# Side-chain preferences of a minibinder against ImuA

The target is protein ImuA from Hyphomicrobium. The site centres on a β-strand and the helix that follows it, together with neighbouring loops and a second strand.

Target sequence: MLADLRTRITQLERGAACLASSSIAPQQDQAPRLWTLGDADLDQRLGGSLDALSLHELKPELFGPDAGAGSSAGNWAAALGFALRLAVRRLESMEASQGGASRILWCWPSAFARELGAPHGHGLAALGLKPSAWLFAETARASDALWAMEEGLRSESLALVIGVVDEAELTPARRLSLAAAEHSTPCLIVTDPRLSPAGSTATRWRVGSRQSASHPFDGAAPGASHYAVALERCRHRPLTREPVPSLLEWSDETHRFRVAATVAHRADAPRAAIAGSR

Starting binder, 91 residues: SISQAILEFLFSLLASLMPDDDTTDDDYEDLWKFAEKFLRGEDAQNDKIKRKPRKNRGREVKIKDPDLEVEEAAGRLKAYRNGKEINSVDY

In silico complex, binder last:
């Protein structure tokens, strides 16, 4: 149960004093575990973890490595699958002993839901998530989705807020970033690769499918087990070179990412240790 | 019973409609009680949300979990449980 509702409302109205202290927000008997990908090398690039007080962005790849990569649907599915796996990691970082019924809010305009298909039912079951861990907000316009995301952050009742929108312009992105920090709740947006990146993000990831055939994402979200992932922005570690995608594999058993062993490293100038890692 | 997550989200959504300078702690308690009654399918009224400025009536949002759905559209709030409408309020 939330602390007394009146107390929570007062804390929200008094602003970020409780949340803007760089100390841990409302002190609990136990601190949440860090929100990590589950692979030490990948997590070290983030400074140890994904920042749970920040806005993060995923963009589908615009182009893939083969002729079939003109299928933007495959890359969108990979980005959404990666977002769902980050949600699984976040829920696990929020220990059950916190007493927090950790739920994920998923916000998107109806046009996206019709075009991309809803990520529930068999897809959620394949992730091992209870359907009751999810709250879905479907809106008429992208501006309503952004607003619903901000209200979700303000509620302080959620483990993670995910939004799928075409773009988050300067003011909406800043509002989400500030709300995430003020209310100690991470926010993740998935945005159109053809449009400008959001500002005020702690990280931005480019996510694509690397399987040669466009796999239907029936139930298990097949592209969700393997992802081509590049970290394009990281607030804690300025990136001075072009990011090189890593092929990541998700384990349904451990709920962790790892660098896929099947990607052979080419003799060309590799950019990162992950490119040569197995 | 009532999904706590939907209740808290509905309350936060409704609270965003309240006037900043003219809203007291008692008004927020009344708003919480309104949200609870509304989701239970009981007769629920709150005079302060009925006077919402016109410019905010354009939002259209559906919020749902497995058992409960709340829809806000054009100044009308509806609740459904397992697909069946259990409440409706104009504001």
């Amino acid at each position: 149960m939330l602390a007394d509702l009146r107390t929570r409302i007062t804390q929200l109205e008094r602003g970020a004093a409780c949340l803007a202290s760089s100390s841990i927000a409302p002190q609990q008997d136990q601190a949440p575990r860090l929100w990590t990908l589950g692979d030490a090398d990948l997590d070290q690039r983030l400074g140890g973890s994904l920042d749970a007080l920040s806005l993060h962005e995923l963009k589908p790849e615009l182009f893939g490595p083969d002729a079939g990569a003109g299928s933007s649907a495959g890359n969108w599915a990979a980005a959404l699958g990666f977002a769902l796996r980050l949600a699984v990691r976040r829920l696990e970082s929020m220990e059950a002993s916190q007493g927090g019924a950790s739920r994920i809010l998923w916000c998107w305009p109806s046009a996206f839901a019709r075009e991309l298909g809803a990520p529930h039912g068999h897809g959620l079951a394949a992730l091992g998530l209870k359907p009751s861990a999810w709250l879905f907000a479907e809106t008429a316009r992208a501006s309503d989705a952004l607003w619903a995301m901000e209200e979700g952050l303000r509620s302080e009742s959620l483990a993670l807020v995910i939004g799928v929108v075409d773009e988050a312009e300067l003011t909406p992105a800043r509002r989400l970033s500030l709300a995430a920090a003020e209310h100690s709740t991470p926010c993740l947006i998935v945005t159109d690769p053809r449009l400008s990146p959001a500002g005020s993000t702690a990280t931005r990831w480019r996510v694509g499918s690397r399987q040669s055939a466009s796999h239907p994402f029936d139930g298990a979200a097949p592209g969700a087990s393997h992802y081509a992932v590049a970290l394009e922005r990281c607030r804690h570690r300025p990136l001075t070179r072009e990011p090189v995608p890593s092929l990541l594999e998700w384990s349904d058993e451990t709920h962790r990412f790892r660098v896929a062993a099947t990607v052979a490293h080419r003799a060309d100038a590799p950019r990162a240790a992950i490119a040569g890692s197995r | 019973s009532i999904s706590q997550a939907i209740l808290e989200f509905l309350f936060s959504l409704l609270a965003s409609l309240m006037p900043d300078d003219d809203t007291t702690d008692d008004d927020y308690e009344d708003l919480w009680k309104f949200a609870e009654k509304f989701l239970r399918g009981e007769d629920a009224q709150n005079d302060k949300i009925k006077r919402k400025p016109r410019k905010n009536r354009g939002r259209e949002v559906k919020i749902k979990d497995p058992d409960l759905e709340v829809e806000e559209a054009a100044g009308r709030l509806k609740a459904y449980r397992n697909g069946k409408e259990i409440n409706s309020v104009d504001y």

In the starting complex, the binder's first helix lies against that target helix, its first strand pairs with the target's, and its second helix reaches the target's N-terminal region. All structures and binding outcomes here are computed, not measured. Each variant is made from the incumbent, the best design so far, and compared with it.

## The binder's helices and pairing strand

S3Y replaces a serine near the binder's N-terminus that only grazes target R103. Following this replacement, the complex shows greatly impaired predicted binding, and the starting design remains the incumbent. The variant cannot be placed reliably on the target. There may be too little room for an aromatic ring beside the arginine.

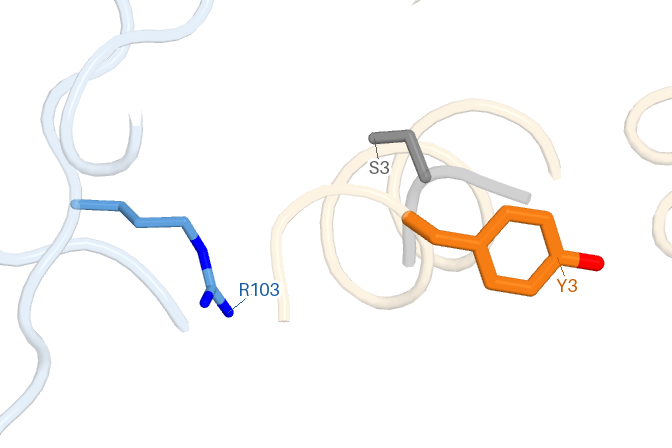
S3Y beside target R103, with the old side chain gray, the new one orange and target residues blue. In every panel, a dashed line is a polar contact in that particular model; the discussion ignores those that don't recur across predictions.

D25Q and K62E come together. Binder D25, in the second helix, touches target R6, while binder K62, in the first strand, makes a backbone hydrogen bond with target E138. The pair weakens predicted binding and is dropped. No dependable pose emerges, but either charge change could be responsible: one removes an acid near an arginine, and the other puts an acid beside a glutamate.

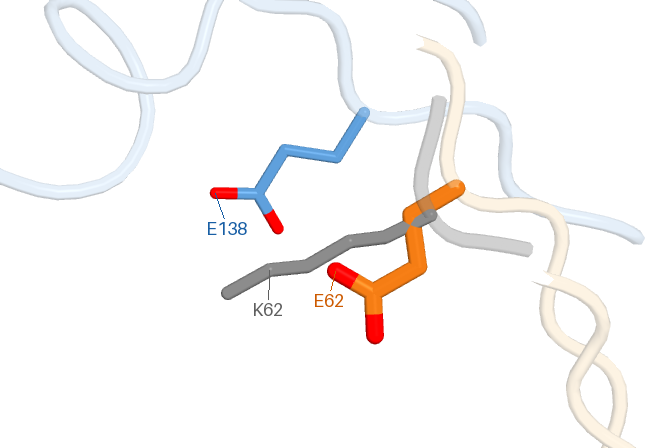
K62E beside target E138.

I63S changes a strand isoleucine that rests on target L135. With serine in place, modelled binding falls steeply, so isoleucine stays. The binder's position becomes uncertain, and a small polar side chain probably leaves this hydrophobic patch poorly covered.

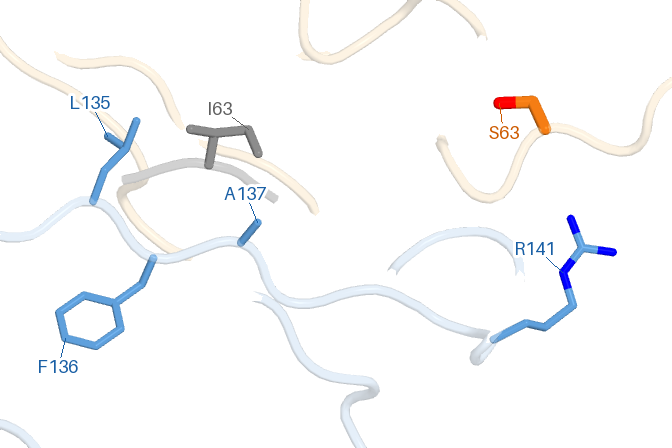
I63S laid onto the incumbent's pose, with target L135, F136, A137 and R141.

## The loop before the strand

E60Y alters a binder loop residue that touches target A140 and shares a backbone hydrogen bond with it. The expectation is that this replacement weakens binding severely, and it is not kept. The complex has no trustworthy arrangement. Tyrosine could make the same backbone bond, so the old contacts do not explain the loss.

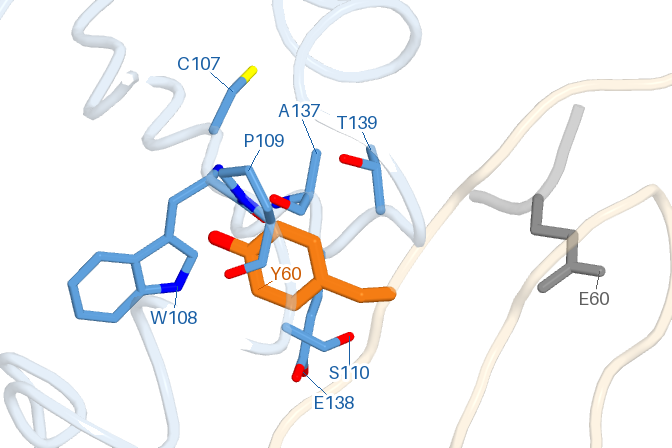
E60Y laid onto the incumbent's pose, with target C107 to S110 and A137 to T139.

R59F replaces the adjacent binder arginine, which forms a salt bridge with target D144 and lies against target W147. The predicted direction for binding is sharply downward, and arginine is retained. Although the variant's placement is unresolved, a plausible reading is that phenylalanine offers a surface for the tryptophan but nothing for the acid beside it.

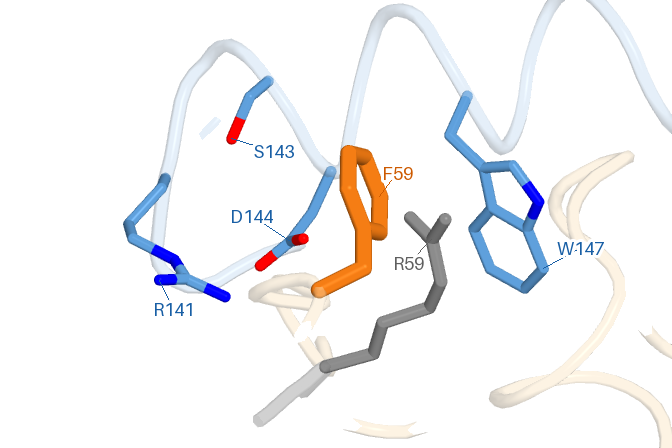
R59F laid onto the incumbent's pose, with target R141, S143, D144 and W147.

## Along the target's strand

E8D shortens a first-helix glutamate that touches and hydrogen-bonds to target S157. It comes with K64F, at a strand lysine that leans on target F136 and pairs with its backbone. Together they strengthen predicted binding greatly, and this variant becomes the incumbent.

Binder D8 still touches target S157, without the hydrogen bond. Binder F64 keeps both interactions with target F136 and adds contact with target E138. Elsewhere, binder R59 loses its salt bridge and binder E60 leaves target A140. Aromatic packing between the two phenylalanines is a likely contributor, though neither replacement is tested alone.

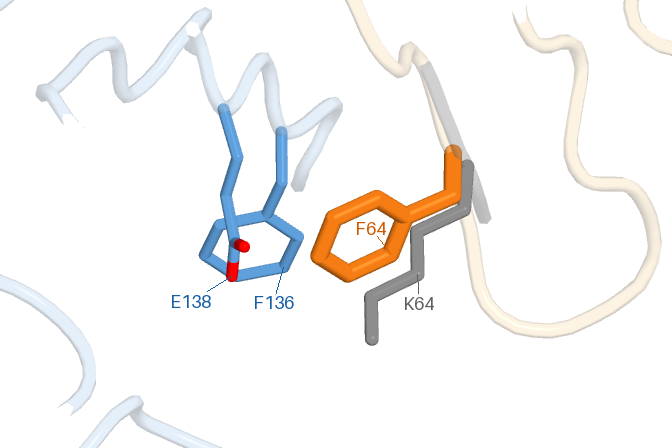
K64F with target F136 and E138.

R59K and F64N change the binder arginine now touching target D144 and W147, and the phenylalanine lying on target F136 and E138. Following these replacements, the complex shows badly impaired predicted binding, and the incumbent stands. No reliable pose is found. Lysine preserves the charge, so the cost may lie in losing arginine's flat guanidinium group, the aromatic ring, or both.

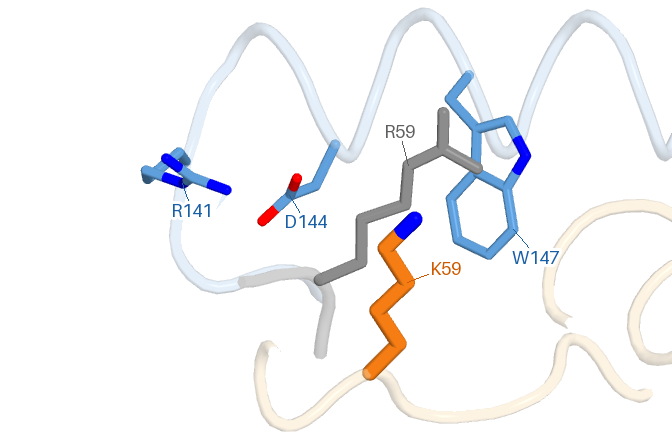
R59K laid onto the incumbent's pose, with target R141, D144 and W147.

I63V trims one carbon from the binder side chain that meets target L135. It weakens predicted binding and is set aside. Valine touches target L135 and A137, and the binder loop regains its salt bridge and backbone bond. However, binder V61 loses target W147, and binder S12 loses target S155 and its bond to the backbone of target E151, while gaining packing against that glutamate. The smaller side chain may let the binder settle in a way that favors the loop at the helix's expense.

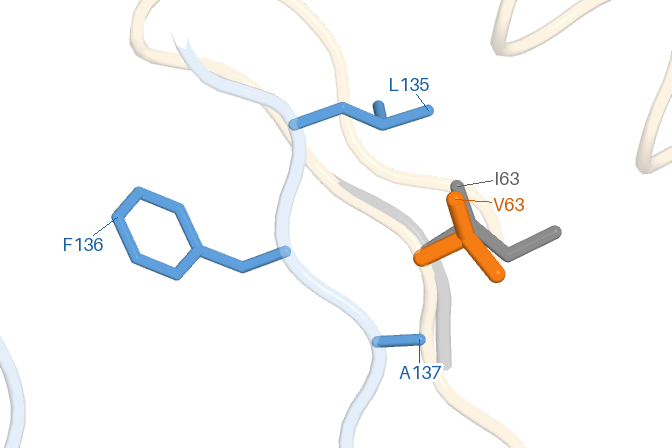
I63V with target L135, F136 and A137.

I6L exchanges a first-helix isoleucine, also in contact with target L135, for its isomer. With leucine in place, computed binding rises substantially, and the variant becomes the incumbent. Leucine keeps the same partner. Binder D8 gains a hydrogen bond to target S157, binder F9 and S12 gain packing against target A137 and E151 respectively, and binder I63 leaves target L135. Leucine branches farther from the backbone and generally suits helices better, which may help seat the whole helix.

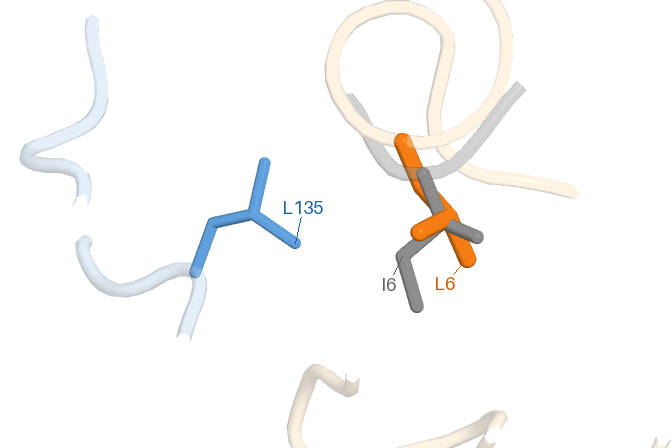
I6L against target L135.

## An outer loop and the interface core

A74G removes a methyl group from a binder loop residue with no persistent target contact. Binding is expected to stay about the same, so the incumbent is kept. Glycine likewise has no steady partner, which probably accounts for the tolerance. Binder K62 gains packing against target E138, while binder R59 loses it against target D144.

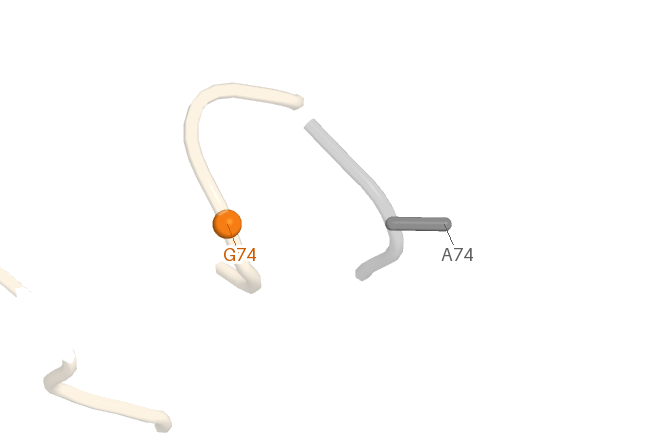
A74G, with the old binder laid onto the new pose and no target residue near enough to draw.

I63Y enlarges the binder strand residue that now rests on target A137. Predicted binding moves steeply downward, and isoleucine is retained. The variant has no well-defined pose. Taken with serine and valine, tyrosine suggests a hydrophobic space that fits isoleucine closely and tolerates neither underfilling nor a bulky ring.

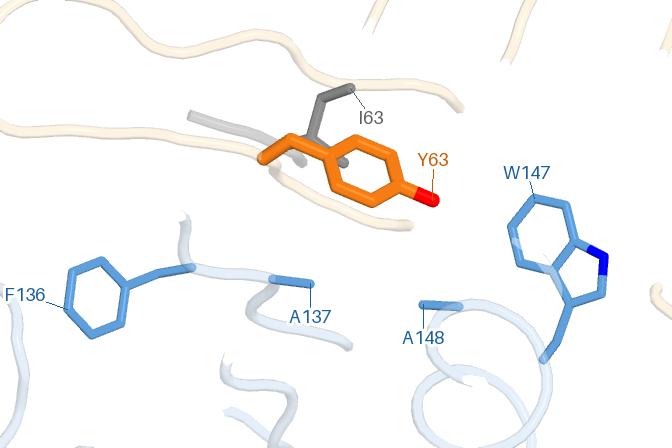
I63Y with target F136, A137, W147 and A148.

D8E and L13K both sit in the binder's first helix. The aspartate hydrogen-bonds to target S157, and the leucine nestles among target W147, A148 and E151. These replacements greatly weaken modelled binding and are dropped. Binder E8 touches the serine without bonding to it, and binder K13 keeps only the tryptophan. Binder F9 also loses target A137 and A148, and binder S3 loses a hydrogen bond to target R103. Burying a charge is a likely cost, though the longer acid may share the blame.

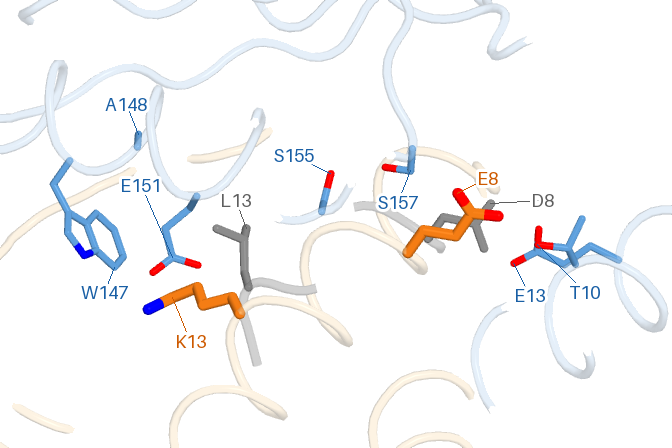
D8E and L13K, with target residues including W147, A148, E151 and S157.

## Along the target's helix

R59V puts valine in place of the binder arginine that lies against target D144 and W147. Following it, the complex shows far poorer predicted binding, and the incumbent holds. The binding geometry is uncertain. As the phenylalanine and lysine variants also fare poorly, this position seems to favor arginine's combination of reach, charge and hydrogen bonding, although lysine is not tested alone.

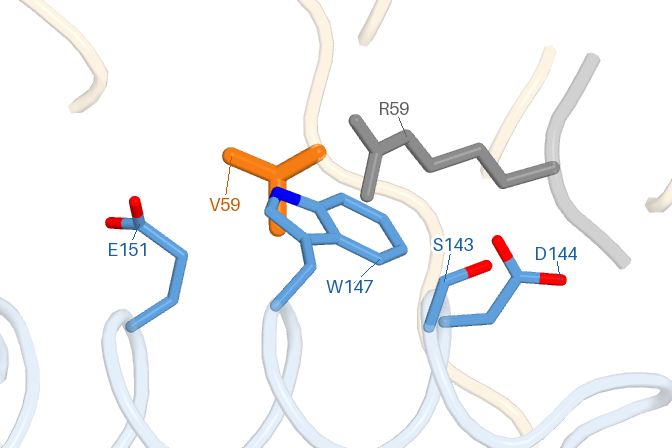
R59V laid onto the incumbent's pose, with target S143, D144, W147 and E151.

F11H changes a binder residue that just brushes target I9, while L13Y changes the leucine on target W147, A148 and E151. The pair weakens predicted binding severely and is not carried forward. Histidine has no stable partner, tyrosine retains only target W147, and the binder shifts, losing its hydrogen bonds to target R103 and S157. The larger ring at binder position 13 may wedge the helices apart, but its effect is not isolated.

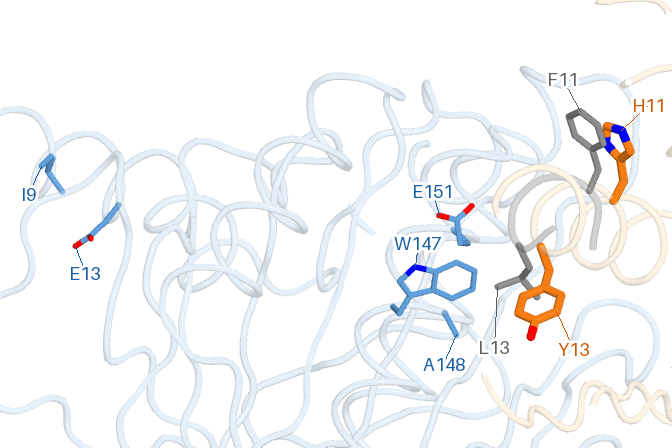
L13Y and F11H with target I9, E13, W147, A148 and E151.

F11Y alters the same lightly engaged phenylalanine, and V61A shortens a binder strand valine that touches target T139 and W147. With both in place, computed binding falls, so neither is kept. Tyrosine makes no lasting contact, and alanine only skims target E138 and T139. Lost packing against the tryptophan is the more apparent explanation, though the tyrosine could contribute.

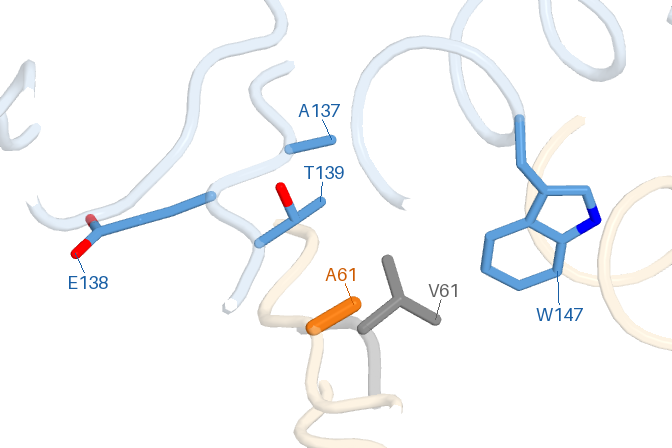
V61A with target A137, E138, T139 and W147.

S12I replaces a binder serine that touches target S155 and hydrogen-bonds to both the side chain and backbone of target E151. It comes with P66E, at a loop proline resting on target P131. The prediction is much weaker binding, and the incumbent stays.

Isoleucine touches target E151 but cannot supply those bonds, while the new glutamate meets target P131 and S132. Binder D8 loses target S157 and binder F9 loses target A137, although binder I63 regains target L135. Losing the small hydroxyl probably matters, and losing proline's rigidity may too.

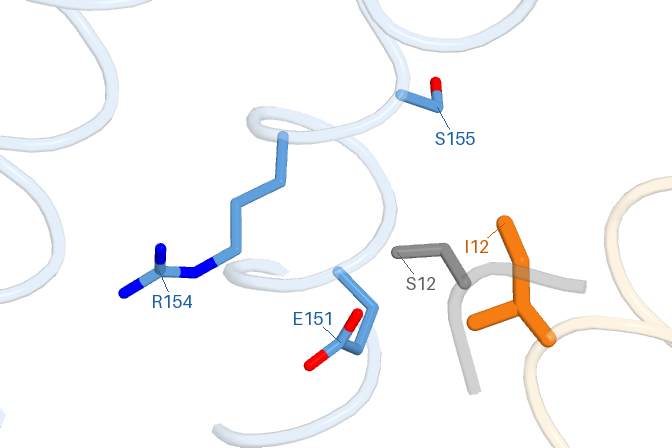
S12I with target E151, R154 and S155.

## The binder's second strand

E72I replaces a glutamate in the binder's second strand that has no consistent target contact. The predicted direction for binding is upward, and the variant becomes the incumbent. Isoleucine has no steady target partner either. Binder V61 gains target A137, and binder R59 loses packing against target D144 but is salt-bridged to it. These contacts do not clearly explain the gain, and isoleucine's preference for β-strands may simply steady the binder's fold.

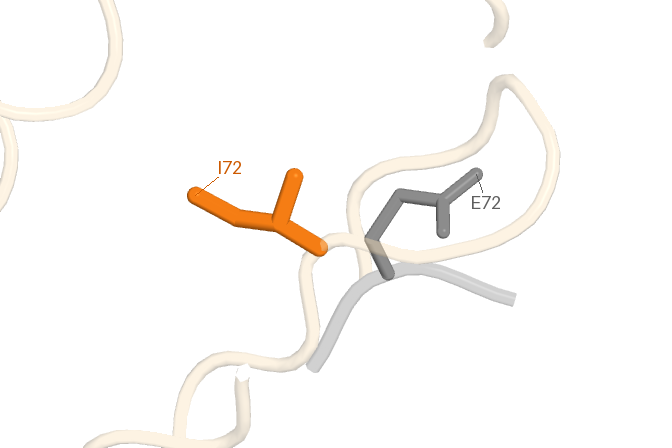
E72I, with no target residue near enough to draw.

## The interface as a whole

The best design overall carries I6L, E8D, K64F and E72I. It is predicted to bind far better than the start, and its interface is modelled with confidence.

Final sequence: SISQALLDFLFSLLASLMPDDDTTDDDYEDLWKFAEKFLRGEDAQNDKIKRKPRKNRGREVKIFDPDLEVEIAAGRLKAYRNGKEINSVDY

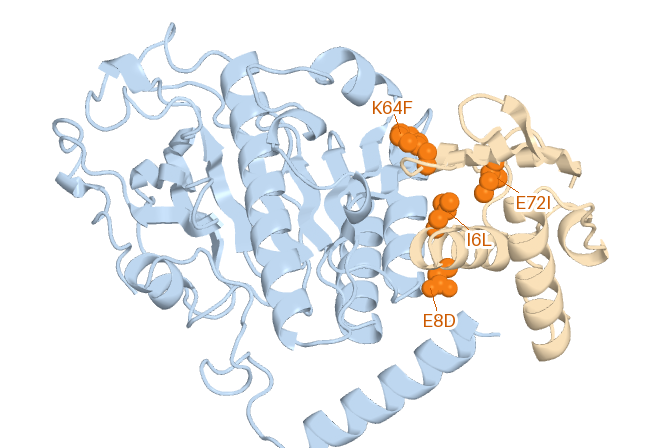
The final complex, with the target pale blue, the binder pale orange and side chains that differ from the start as orange spheres.

On the binder's first helix, the predictions favor a hydrophobic face with short polar residues along its edge. Binder L6 covers target L135, binder F9 sits among target L105, A137, A148, E151 and G152, and binder L13 meets target W147, A148 and E151. Binder D8 and S12 hydrogen-bond to target S157 and E151 respectively. Only the leucine at position 6 is supported by a single replacement: positions 8, 12 and 13 change only in paired variants, and position 9 is never varied.

Along the target's strand, the predictions favor backbone pairing from binder positions 62 and 64 to target E138 and F136. The preferred binder side chains are isoleucine at 63 and, on paired evidence, valine at 61 and phenylalanine at 64. Arginine at binder position 59 serves target S143, D144 and W147 at once, and isoleucine at 72 appears to help indirectly.

The models argue against tyrosine at binder positions 3, 60 and 63, a smaller side chain at 63, and a hydrophobic substitute for arginine at 59. Less directly, they disfavor lysine or tyrosine at 13, a bulky nonpolar residue at 12, and an acid at 62 beside target E138.